# Designing a helical minibinder against a CheW-like domain

The target is a CheW-like domain-containing protein from Gammaproteobacteria; domains of this family are best known from bacterial chemotaxis signalling. Structures and binding outcomes here are all computed from models, not measured, so read each one as a prediction.

Target sequence: MNTQWVNFEIAGEDYCLTVDDIQEILNYETPTPVPGSSPEVTGILNVRGEVVTVLSGRRLLDLKEKEPETAWRIITMQSHGVYYGLIVDGVNEMIEINLDKLETAPSTGAVSTSELILGTYHHKDRLIIALDLSRYVEFA

Starting design: MSARERFKIILEAVAEYNVDDEEKAREFVEELGEKHGIPERDIAQARIFIYPFLYLKSQGKSPEEALEEIFDQFEDFFESLEEKQ

This is the structural model for those sequences.
């Protein structure tokens, strides 16, 4: 089955999220910090009157932190009535992925990270890691 | 009822019950929100404020002090939620 996904970049690696989960893509703005929250939570934003919990893509995937750059974006998502945002280094393109061609991701050792990865997809000459963040939101 | 008012009801009840662990606080917030007819998305959004509540209590604040500090610390954010209404 072919589906539409948004391809984006974090720490030099290609990822994608299904368009079905995405509400919009915003320019980065500094979220309001929330003391005591999980390490991956950067803070909260008001997006058109809704509270959106913003996650650092780098921290969520256990990657090295970096200072914000002009290309940074926040991908907002809604899953089961929950609004959240993912900070990414940049958004590339919308791609069509044949789910039958997703390959099982190698075991990485980190259980929480492996729960977020649906698989990998070869698009042209690039390897793209398909993510599903609904499981994270379910426990957050 | 505004989103801010709904959040306040939930957070005040959490403070009154003096919940001391994250899992119990989340379950309590959902139960209370449902009883007051608060939309599921507002219930889910209110849960983020449990973290600063528990954090402030861990610093020695009473439940009432923690709640007051949350509304003080997030006053501008809460006001921004109302400006579009």
């Amino acid at each position: 089955m072919n589906t539409q996904w948004v391809n984006f970049e974090i720490a030099g690696e290609d990822y994608c999220l299904t368009v079905d989960d995405i509400q919009e893509i915003l320019n980065y703005e500094t979220p309001t910090p929330v003391p005591g929250s999980s390490p991956e939570v950067t803070g909260i934003l008001n997006v058109r009157g809704e509270v959106v919990t913003v996650l650092s893509g780098r921290r969520l995937l256990d990657l090295k932190e970096k200072e914000p750059e002009t290309a940074w974006r926040i991908i907002t998502m809604q899953s089961h009535g929950v609004y959240y945002g993912l900070i990414v280094d940049g958004v590339n393109e919308m791609i069509e992925i044949n789910l039958d061609k997703l390959e099982t991701a190698p075991s990485t050792g980190a259980v929480s990270t492996s729960e977020l990865i649906l698989g990998t997809y070869h698009h042209k000459d690039r390897l793209i890691i398909a993510l599903d963040l609904s499981r994270y939101v379910e426990f957050a | 009822m505004s989103a801010r008012e709904r959040f306040k009801i939930i957070l005040e009840a959490v403070a009154e019950y003096n919940v001391d662990d994250e899992e119990k606080a989340r379950e309590f917030v959902e139960e209370l929100g449902e009883k007051h007819g608060i939309p599921e998305r507002d219930i889910a959004q209110a849960r983020i404020f449990i973290y600063p509540f528990l954090y402030l209590k861990s610093q020695g604040k009473s439940p009432e002090e923690a709640l007051e500090e949350i509304f003080d610390q997030f006053e501008d954010f809460f006001e921004s939620l109302e400006e579009k209404q």

The starting design is an 85-residue helical minibinder that meets the target mainly through its helices 3 and 4. On helix 4, binder F77 lies against target I44, L45, N46 and V51, F74 covers target T32, V34 and I44, and L81 reaches target N46, G49 and V51. Next to them, S80 hydrogen-bonds to target N46 through both its backbone and its side chain.

On helix 3, binder R41 forms a salt bridge with target E50, and Q45 hydrogen-bonds to E50 and to the backbone of V51. Further along, I48 and F49 pack on target I44, while Y51, P52 and Y55 line the loop from V34 to S37. R47 hydrogen-bonds to the backbone of target A140, near the chain's end. From helix 1, F7 adds a contact with target V51.

Each variant below changes the working design, meaning the best design so far.

## 1. R47E/I48L/F74W/F77I

Relative to the working design, R47E/I48L/F74W/F77I is predicted to make the interaction with the target much weaker. The starting design stays in place. The model finds no trustworthy placement for this variant, so its new contacts can't be read. What is at stake is clear from the old ones: R47 holds the backbone of target A140, I48 packs on target V34 and I44, and F74 and F77 cover the strand around I44. Isoleucine at 77 is smaller than phenylalanine and not aromatic, which may cost contact there, but four changes came together and none can be singled out.

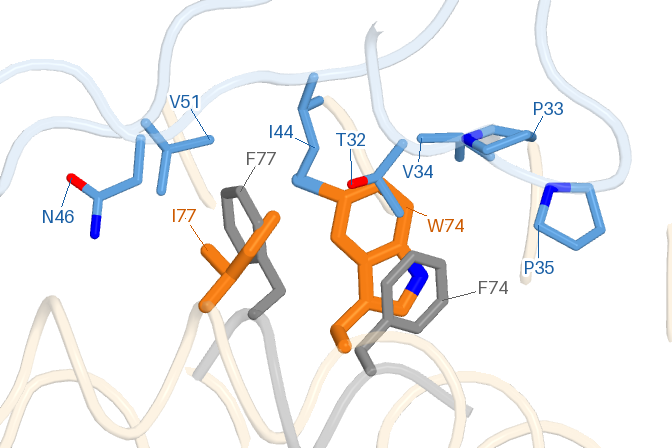
Close-up of F74W and F77I on the binder, with the old side chains in gray, the new ones in orange, and target residues T32, V34, I44, N46 and V51 among those in blue. Here and below, any dashes link polar atoms that lie close in one sampled model; a bond that most other predictions lack is treated as absent in the text.

## 2. Q45N/L81V

Q45N/L81V is expected to leave the binder a far weaker one, and the working design is unchanged. Q45, on helix 3, hydrogen-bonds to target E50 and to the backbone of V51; L81, on helix 4, packs on target N46, G49 and V51. Both replacements have shorter side chains, so a loss of reach is a plausible reason. Again the predicted complex is too uncertain to show which contacts survive.

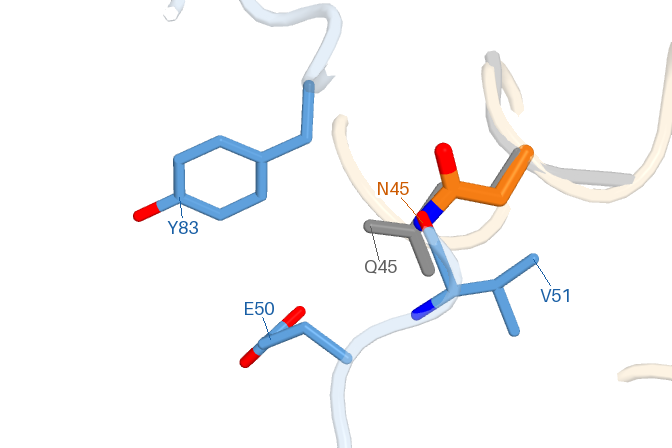
Close-up of Q45N on the binder, with target residues E50, V51 and Y83.

## 3. R26K/R47A/F77V/S80E

With R26K/R47A/F77V/S80E installed, the binder is predicted to prove far inferior, so it is set aside. R26, on helix 2, only grazes target A140, but the other three positions do more. R47A removes the side chain that hydrogen-bonds to the backbone of A140, F77V trims the aromatic ring lying on I44, L45, N46 and V51, and S80E puts a negative charge where a small serine met target N46. The loss of side chain at 47 and 77 may contribute. No dependable pose exists to test that.

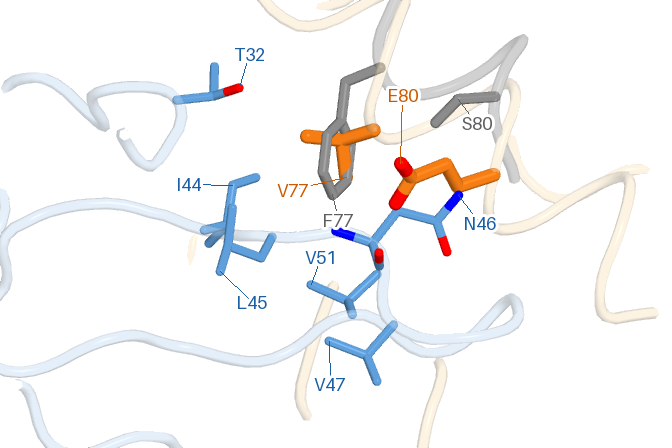
Close-up of F77V and S80E, with the variant laid onto the earlier design's pose, near target residues I44, L45, N46 and V51.

## 4. Y51W/L81F

If we introduce Y51W/L81F, what we should see in the model is looser binding, and the working design stays. The contacts don't explain why. On helix 3, Y51 packs on target G36 and S37; W51 keeps both and adds V34 and V41. On helix 4, F81 touches the same target residues as L81 did: N46, G49 and V51. A longer contact list, then, doesn't guarantee a better prediction.

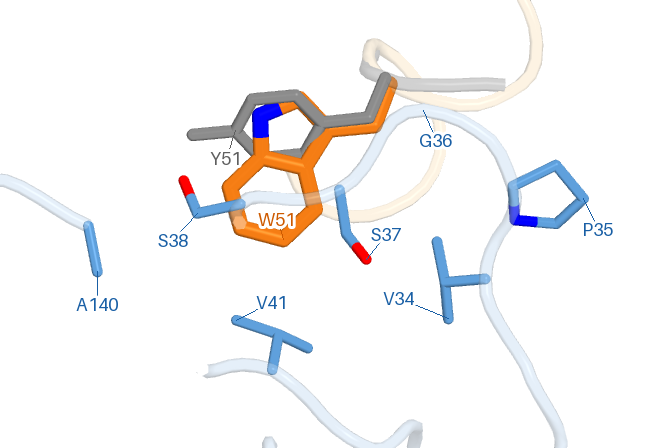
Close-up of Y51W on the binder, with target residues V34, G36, S37 and V41 among those drawn.

## 5. Q45R/I48Q/F77V/L81M

Relative to the working design, Q45R/I48Q/F77V/L81M is predicted to make the interaction with the target much weaker, and nothing is carried forward. All four positions face the target around I44 to V51, and the model can't place the variant reliably. I48 packs on target V34 and I44, both hydrophobic, so the polar glutamine is a likely poor match there. Q45R, F77V and L81M change the same patch at once, so the blame can't be divided.

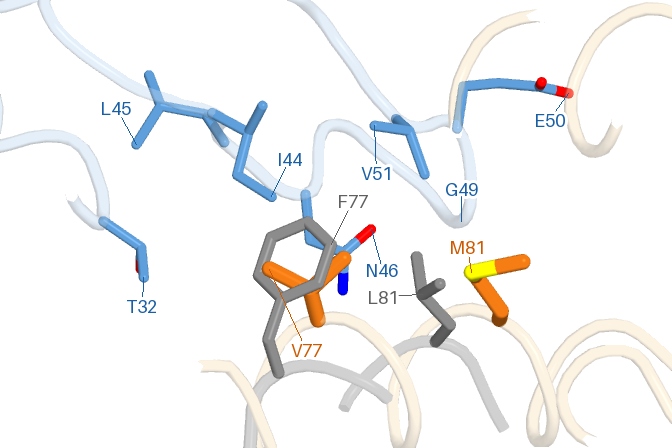
Close-up of F77V and L81M, with the variant laid onto the earlier design's pose, near target residues I44, L45, N46, G49 and V51.

## 6. A44R/S80D

A44R/S80D is expected to leave the binder a weaker one, and the working design holds. The contacts give little reason. On helix 3, A44 grazes target V82, and the much longer R44 only grazes H80 and V82. On helix 4, D80 keeps both of serine's hydrogen bonds to target N46, one from the backbone and one from the side chain. Binder Q85 even gains a hydrogen bond to the backbone of target G49. Both changes add charge, but neither finds a charged partner in the model.

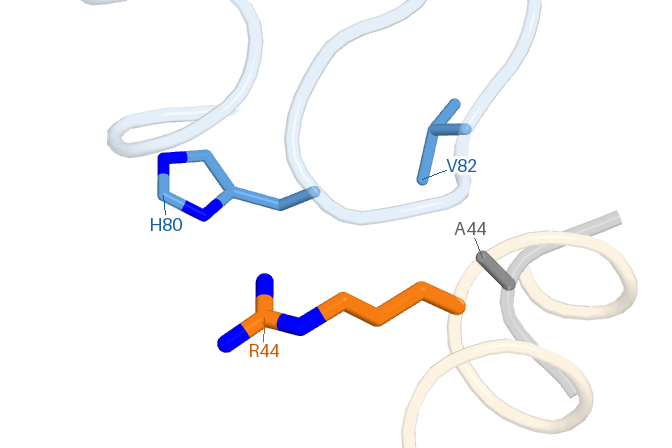
Close-up of A44R on the binder, with target residues H80 and V82.

## 7. F7Y/R26Q/R47K/I48V

With F7Y/R26Q/R47K/I48V installed, the binder is predicted to prove inferior, and the working design remains. Three of the positions barely alter their contacts: Y7 still packs on target V51, Q26 still grazes A140, and V48 still packs on V34 and I44. R47K differs. Lysine keeps the positive charge but loses the hydrogen bond to the backbone of A140 and settles on no lasting contact. That loss may matter, as may the loss of Q73's packing on target P35.

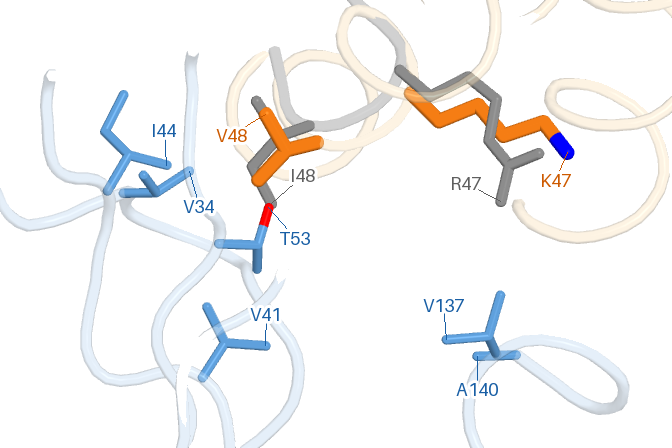
Close-up of I48V and R47K on the binder, with target residues V34, I44 and A140 among those drawn.

## 8. A3F/Q45N/I50V/L56Y

If we introduce A3F/Q45N/I50V/L56Y, what we should see in the model is tighter binding. This variant becomes the working design. N45 gives up glutamine's hydrogen bonds to target E50 and the backbone of V51, yet still packs on V51. F3 and V50 have no steady contact with the target, and Y56 only grazes P35. Elsewhere, binder R41 now packs on E50 and F74 on P35, while F7 lets go of V51. These small shifts don't clearly explain the gain. They do show that Q45N, also part of variant 2, can belong to a favorable combination.

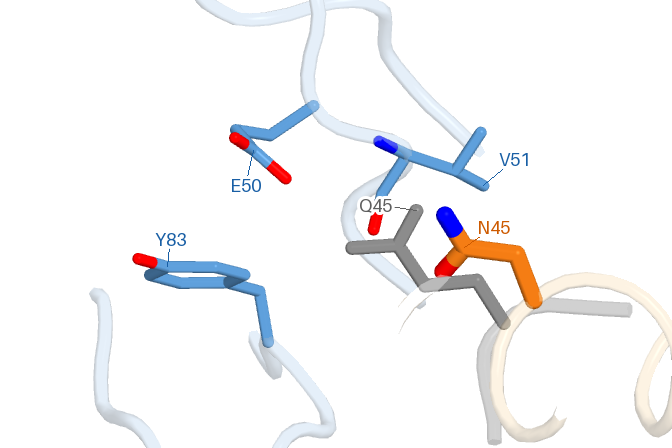
Close-up of Q45N on the binder, with target residues E50, V51 and Y83.

## 9. S80Q/K84D

Relative to the working design, S80Q/K84D is predicted to make the interaction with the target stronger, and it is carried forward. Q80 gives up both of serine's hydrogen bonds and only grazes target N46. One turn further along helix 4, D84 does the opposite: where K84 brushed R48 and G49, aspartate hydrogen-bonds to N46 and packs on R48. Its negative charge suits the target's arginine better than lysine's positive one, a likely part of the gain. Binder Q85 also hydrogen-bonds to the backbone of G49, and R26 to that of F139.

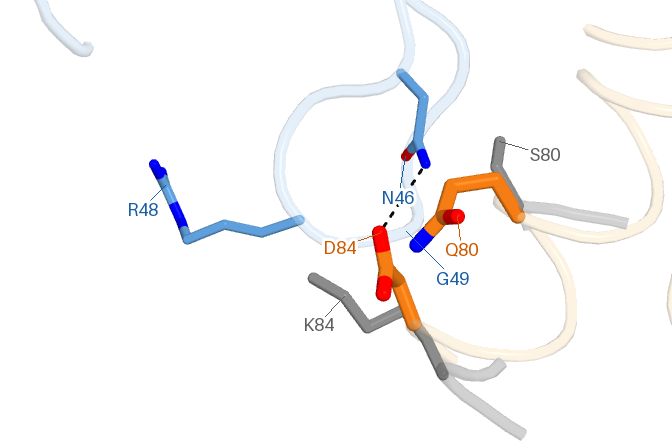
Close-up of K84D and S80Q on the binder, with target residues N46, R48 and G49.

## 10. R26K/A44N/I48V/Q73T

R26K/A44N/I48V/Q73T is expected to leave the binder a stronger one, and it becomes the working design. The contacts are a trade. K26 loses the hydrogen bond to the backbone of target F139 and only grazes H80, and T73 loses its packing on P35. In return, N44 packs on G81 as well as V82, and binder E22 now packs on H80. V48 rests on I44 rather than V34. The fuller contact at 44 may help, though the four changes aren't separated.

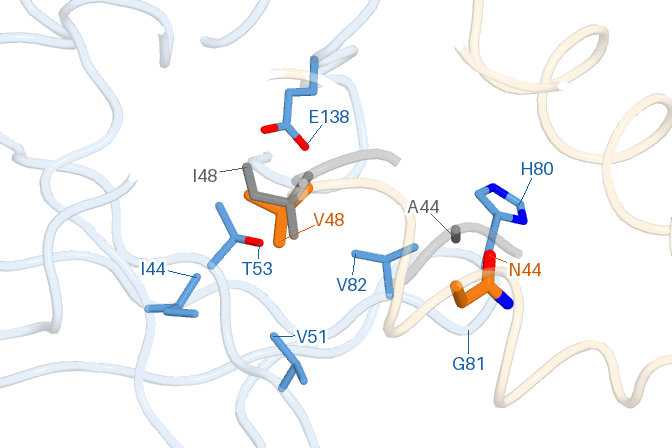
Close-up of I48V and A44N on the binder, with target residues I44, G81 and V82 among those drawn.

## 11. E22K/F77V

With E22K/F77V installed, the binder is predicted to prove far inferior, so the working design stays. V77 keeps only target I44 and loses L45, N46 and V51, as might be expected when a small side chain replaces a broad aromatic one. On helix 2, K22 gives up E22's packing on H80 and just grazes A140. Binder R41 also loses its hydrogen bond to the backbone of G49. Either change could contribute.

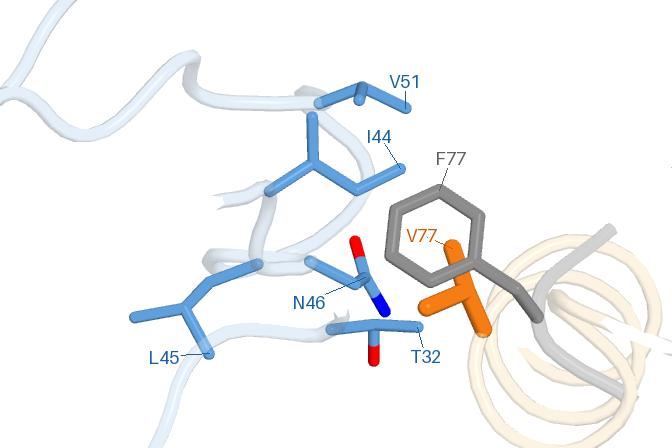
Close-up of F77V on the binder, with target residues T32, I44, L45, N46 and V51.

## 12. N44Y/Y51L/F74V/F77L

If we introduce N44Y/Y51L/F74V/F77L, what we should see in the model is much looser binding, and the variant is dropped. The binder shifts on the target. In the working design, Y51 packs on target G36, S37 and E138 and hydrogen-bonds to S38 and to the backbone of E138; L51, which has no polar group to offer, packs on S38 alone. V74 only grazes I44, and L77 loses V51. Y44 does reach V82, V137 and A140, which evidently doesn't make up the difference.

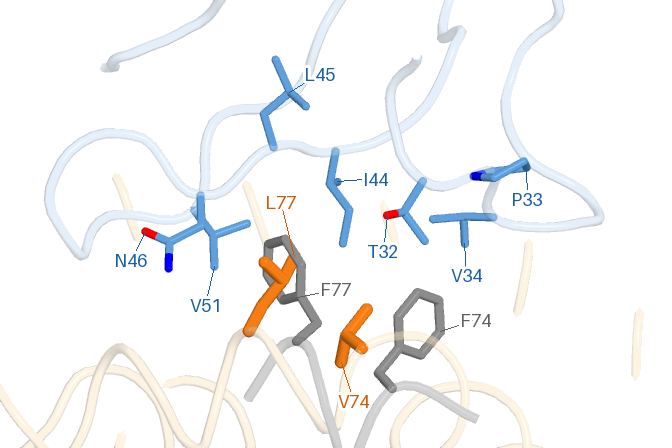
Close-up of F77L and F74V on the binder, with target residues T32, V34, I44, L45 and V51 among those drawn.

## 13. E22K/F74L/F77V/Q85N

Relative to the working design, E22K/F74L/F77V/Q85N is predicted to make the interaction with the target much weaker, and nothing is kept. Once more the pose moves. L74 holds only I44 of the four target residues F74 covered (T32, V34, P35 and I44), and V77 touches just T32 and I44. At the binder's end, N85 loses Q85's hydrogen bond to the backbone of G49, perhaps because it is shorter. K22 no longer packs on H80. With both aromatic rings gone, the loss of surface is the likeliest common thread.

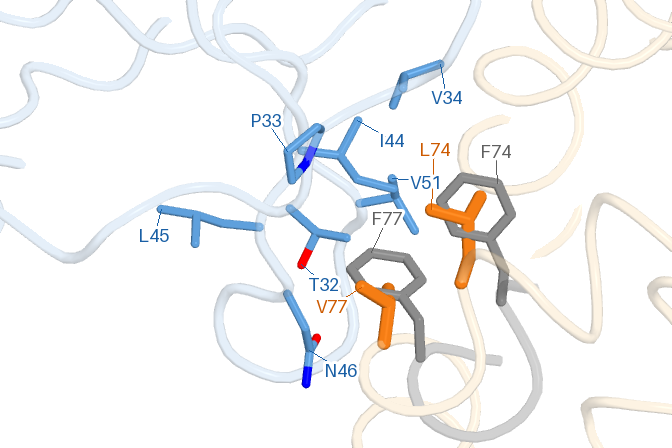
Close-up of F77V and F74L on the binder, with target residues T32, V34, I44, L45 and V51 among those drawn.

## 14. R47Q/V50T/F77M/L81I

R47Q/V50T/F77M/L81I is expected to leave the binder a far weaker one, and the working design is untouched. M77 keeps target I44 and L45 but loses N46 and V51, and I81 keeps N46 and V51 but loses G49 and E50. On helix 3, Q47 no longer packs on V82 and F139, and T50 no longer packs on F139. Methionine is hydrophobic but not aromatic, so hydrophobicity alone may not be enough at 77. Contact thins at all four positions, so the cause stays shared.

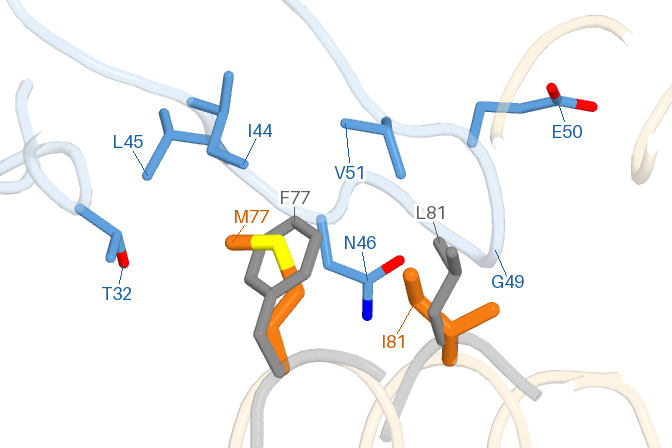
Close-up of F77M and L81I on the binder, with target residues I44, L45, N46, G49 and V51 among those drawn.

## 15. V14L/P52D/Y55P/F77S

With V14L/P52D/Y55P/F77S installed, the binder is predicted to prove far inferior, and the working design holds. No reliable pose emerges. V14, on helix 1, packs on target F139; P52 and Y55, on helix 3, pack on P35, with V34 and G36 beside it. F77S swaps a large hydrophobic ring for a small polar group, and P52D brings charge to a hydrophobic spot. Proline at 55 may also disturb helix 3 itself.

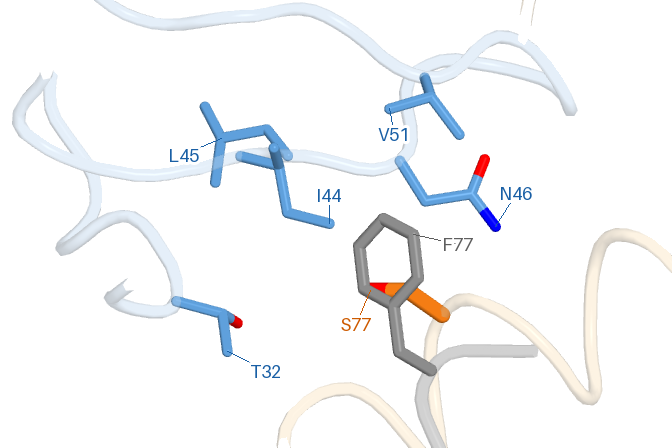
Close-up of F77S on the binder, with target residues T32, I44, L45, N46 and V51.

## 16. R41E/V48I/F74Y/Q80M

If we introduce R41E/V48I/F74Y/Q80M, what we should see in the model is much looser binding, and the variant goes no further. R41 makes a salt bridge with target E50 and hydrogen-bonds to the backbone of G49; E41 makes no steady contact, and like charges at 41 and E50 are a likely reason. Y74 stays on T32 and I44 and gains a hydrogen bond to the backbone of P33, but leaves V34 and P35. M80 packs on N46, and I48 merely grazes its neighbors.

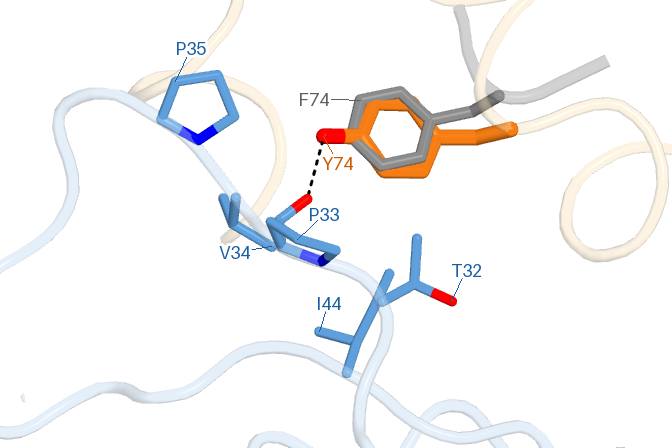
Close-up of F74Y on the binder, with target residues T32, P33, V34, P35 and I44.

## 17. F74L/F77V

Relative to the working design, F74L/F77V is predicted to make the interaction with the target much weaker, and the working design stays. Only the two helix 4 phenylalanines change, yet the model no longer places the binder with any confidence. Together they cover target T32, V34, P35, I44, L45, N46 and V51. Leucine and valine are hydrophobic too, but smaller and without a ring, so the pair probably can't cover that surface as well.

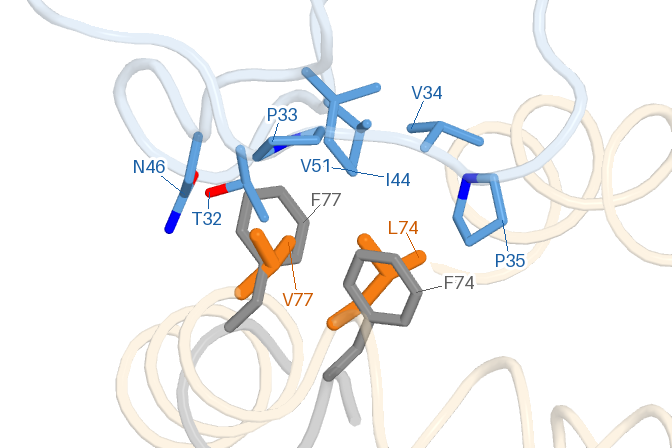
Close-up of F77V and F74L on the binder, with target residues T32, V34, P35, I44 and V51 among those drawn.

## 18. E23K/F77V

E23K/F77V is expected to leave the binder a weaker one, and the working design is kept. Position 23, on helix 2, has no steady contact with the target before or after, so this is the nearest thing to a test of F77V alone, though the reversed charge could still play a part. V77 holds I44 and loses L45, N46 and V51, consistent with too little side chain. Binder E22 also leaves H80, and R41 loses its hydrogen bond to the backbone of G49.

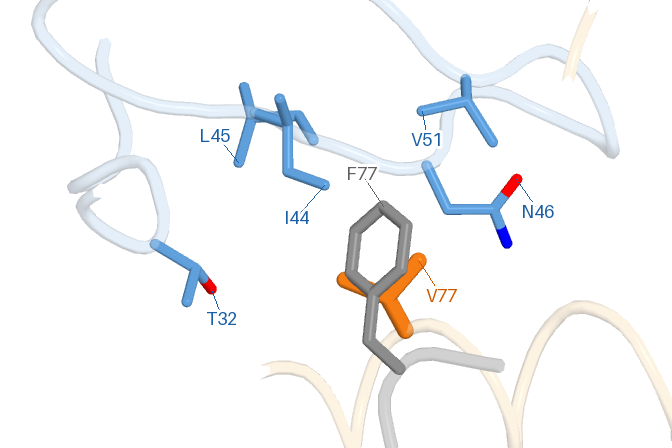
Close-up of F77V on the binder, with target residues T32, I44, L45, N46 and V51.

## The final design

The best design is variant 10, which carries the changes of variants 8, 9 and 10 and is predicted to bind far more strongly than the starting design.

Final design: MSFRERFKIILEAVAEYNVDDEEKAKEFVEELGEKHGIPERDINNARVFVYPFLYYKSQGKSPEEALEEIFDTFEDFFEQLEEDQ

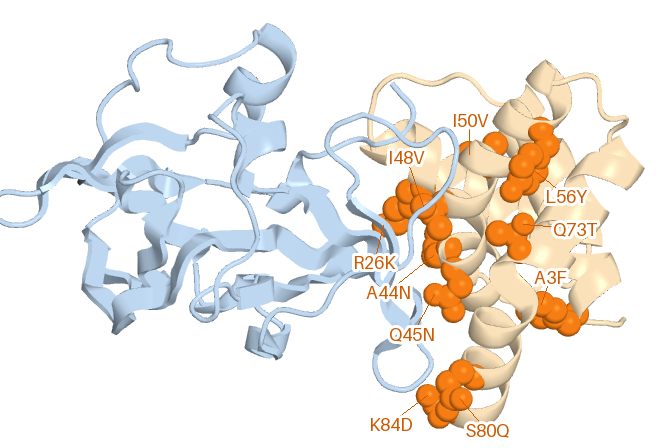
The whole final complex, with the target in pale blue, the binder in pale orange, and the side chains that differ from the start as orange spheres.

## What this target wants from a binder

The predictions favor large aromatic side chains on helix 4 against the target's I44 strand. At 77, isoleucine, valine, leucine, methionine and serine all appear only in weaker variants, and E23K/F77V comes closest to isolating the effect. Phenylalanine at 74 also looks worth keeping: tryptophan, valine, leucine and tyrosine all fare worse, though always alongside other changes. Leucine at 81 follows the same pattern, with the same doubt.

Charge should complement the target. The predictions favor arginine at 41, facing E50, and aspartate at 84, beside R48. Position 80 does well with glutamine, while aspartate, glutamate and methionine appear in weaker variants. Position 44 does well with asparagine, but not in the combinations that bring arginine or tyrosine.

Along the loop from V34 to S38, the predictions favor keeping Y51, P52 and Y55; Y51 also reaches E138. Arginine at 47 is best left alone, since all four replacements sit in weaker variants. Position 45 accepts asparagine in a good combination, and 48 accepts valine, though each also appears in a weaker one.

The main things to avoid are shrinking the aromatic pair, placing negative charge opposite E50, and judging a change by its number of contacts alone.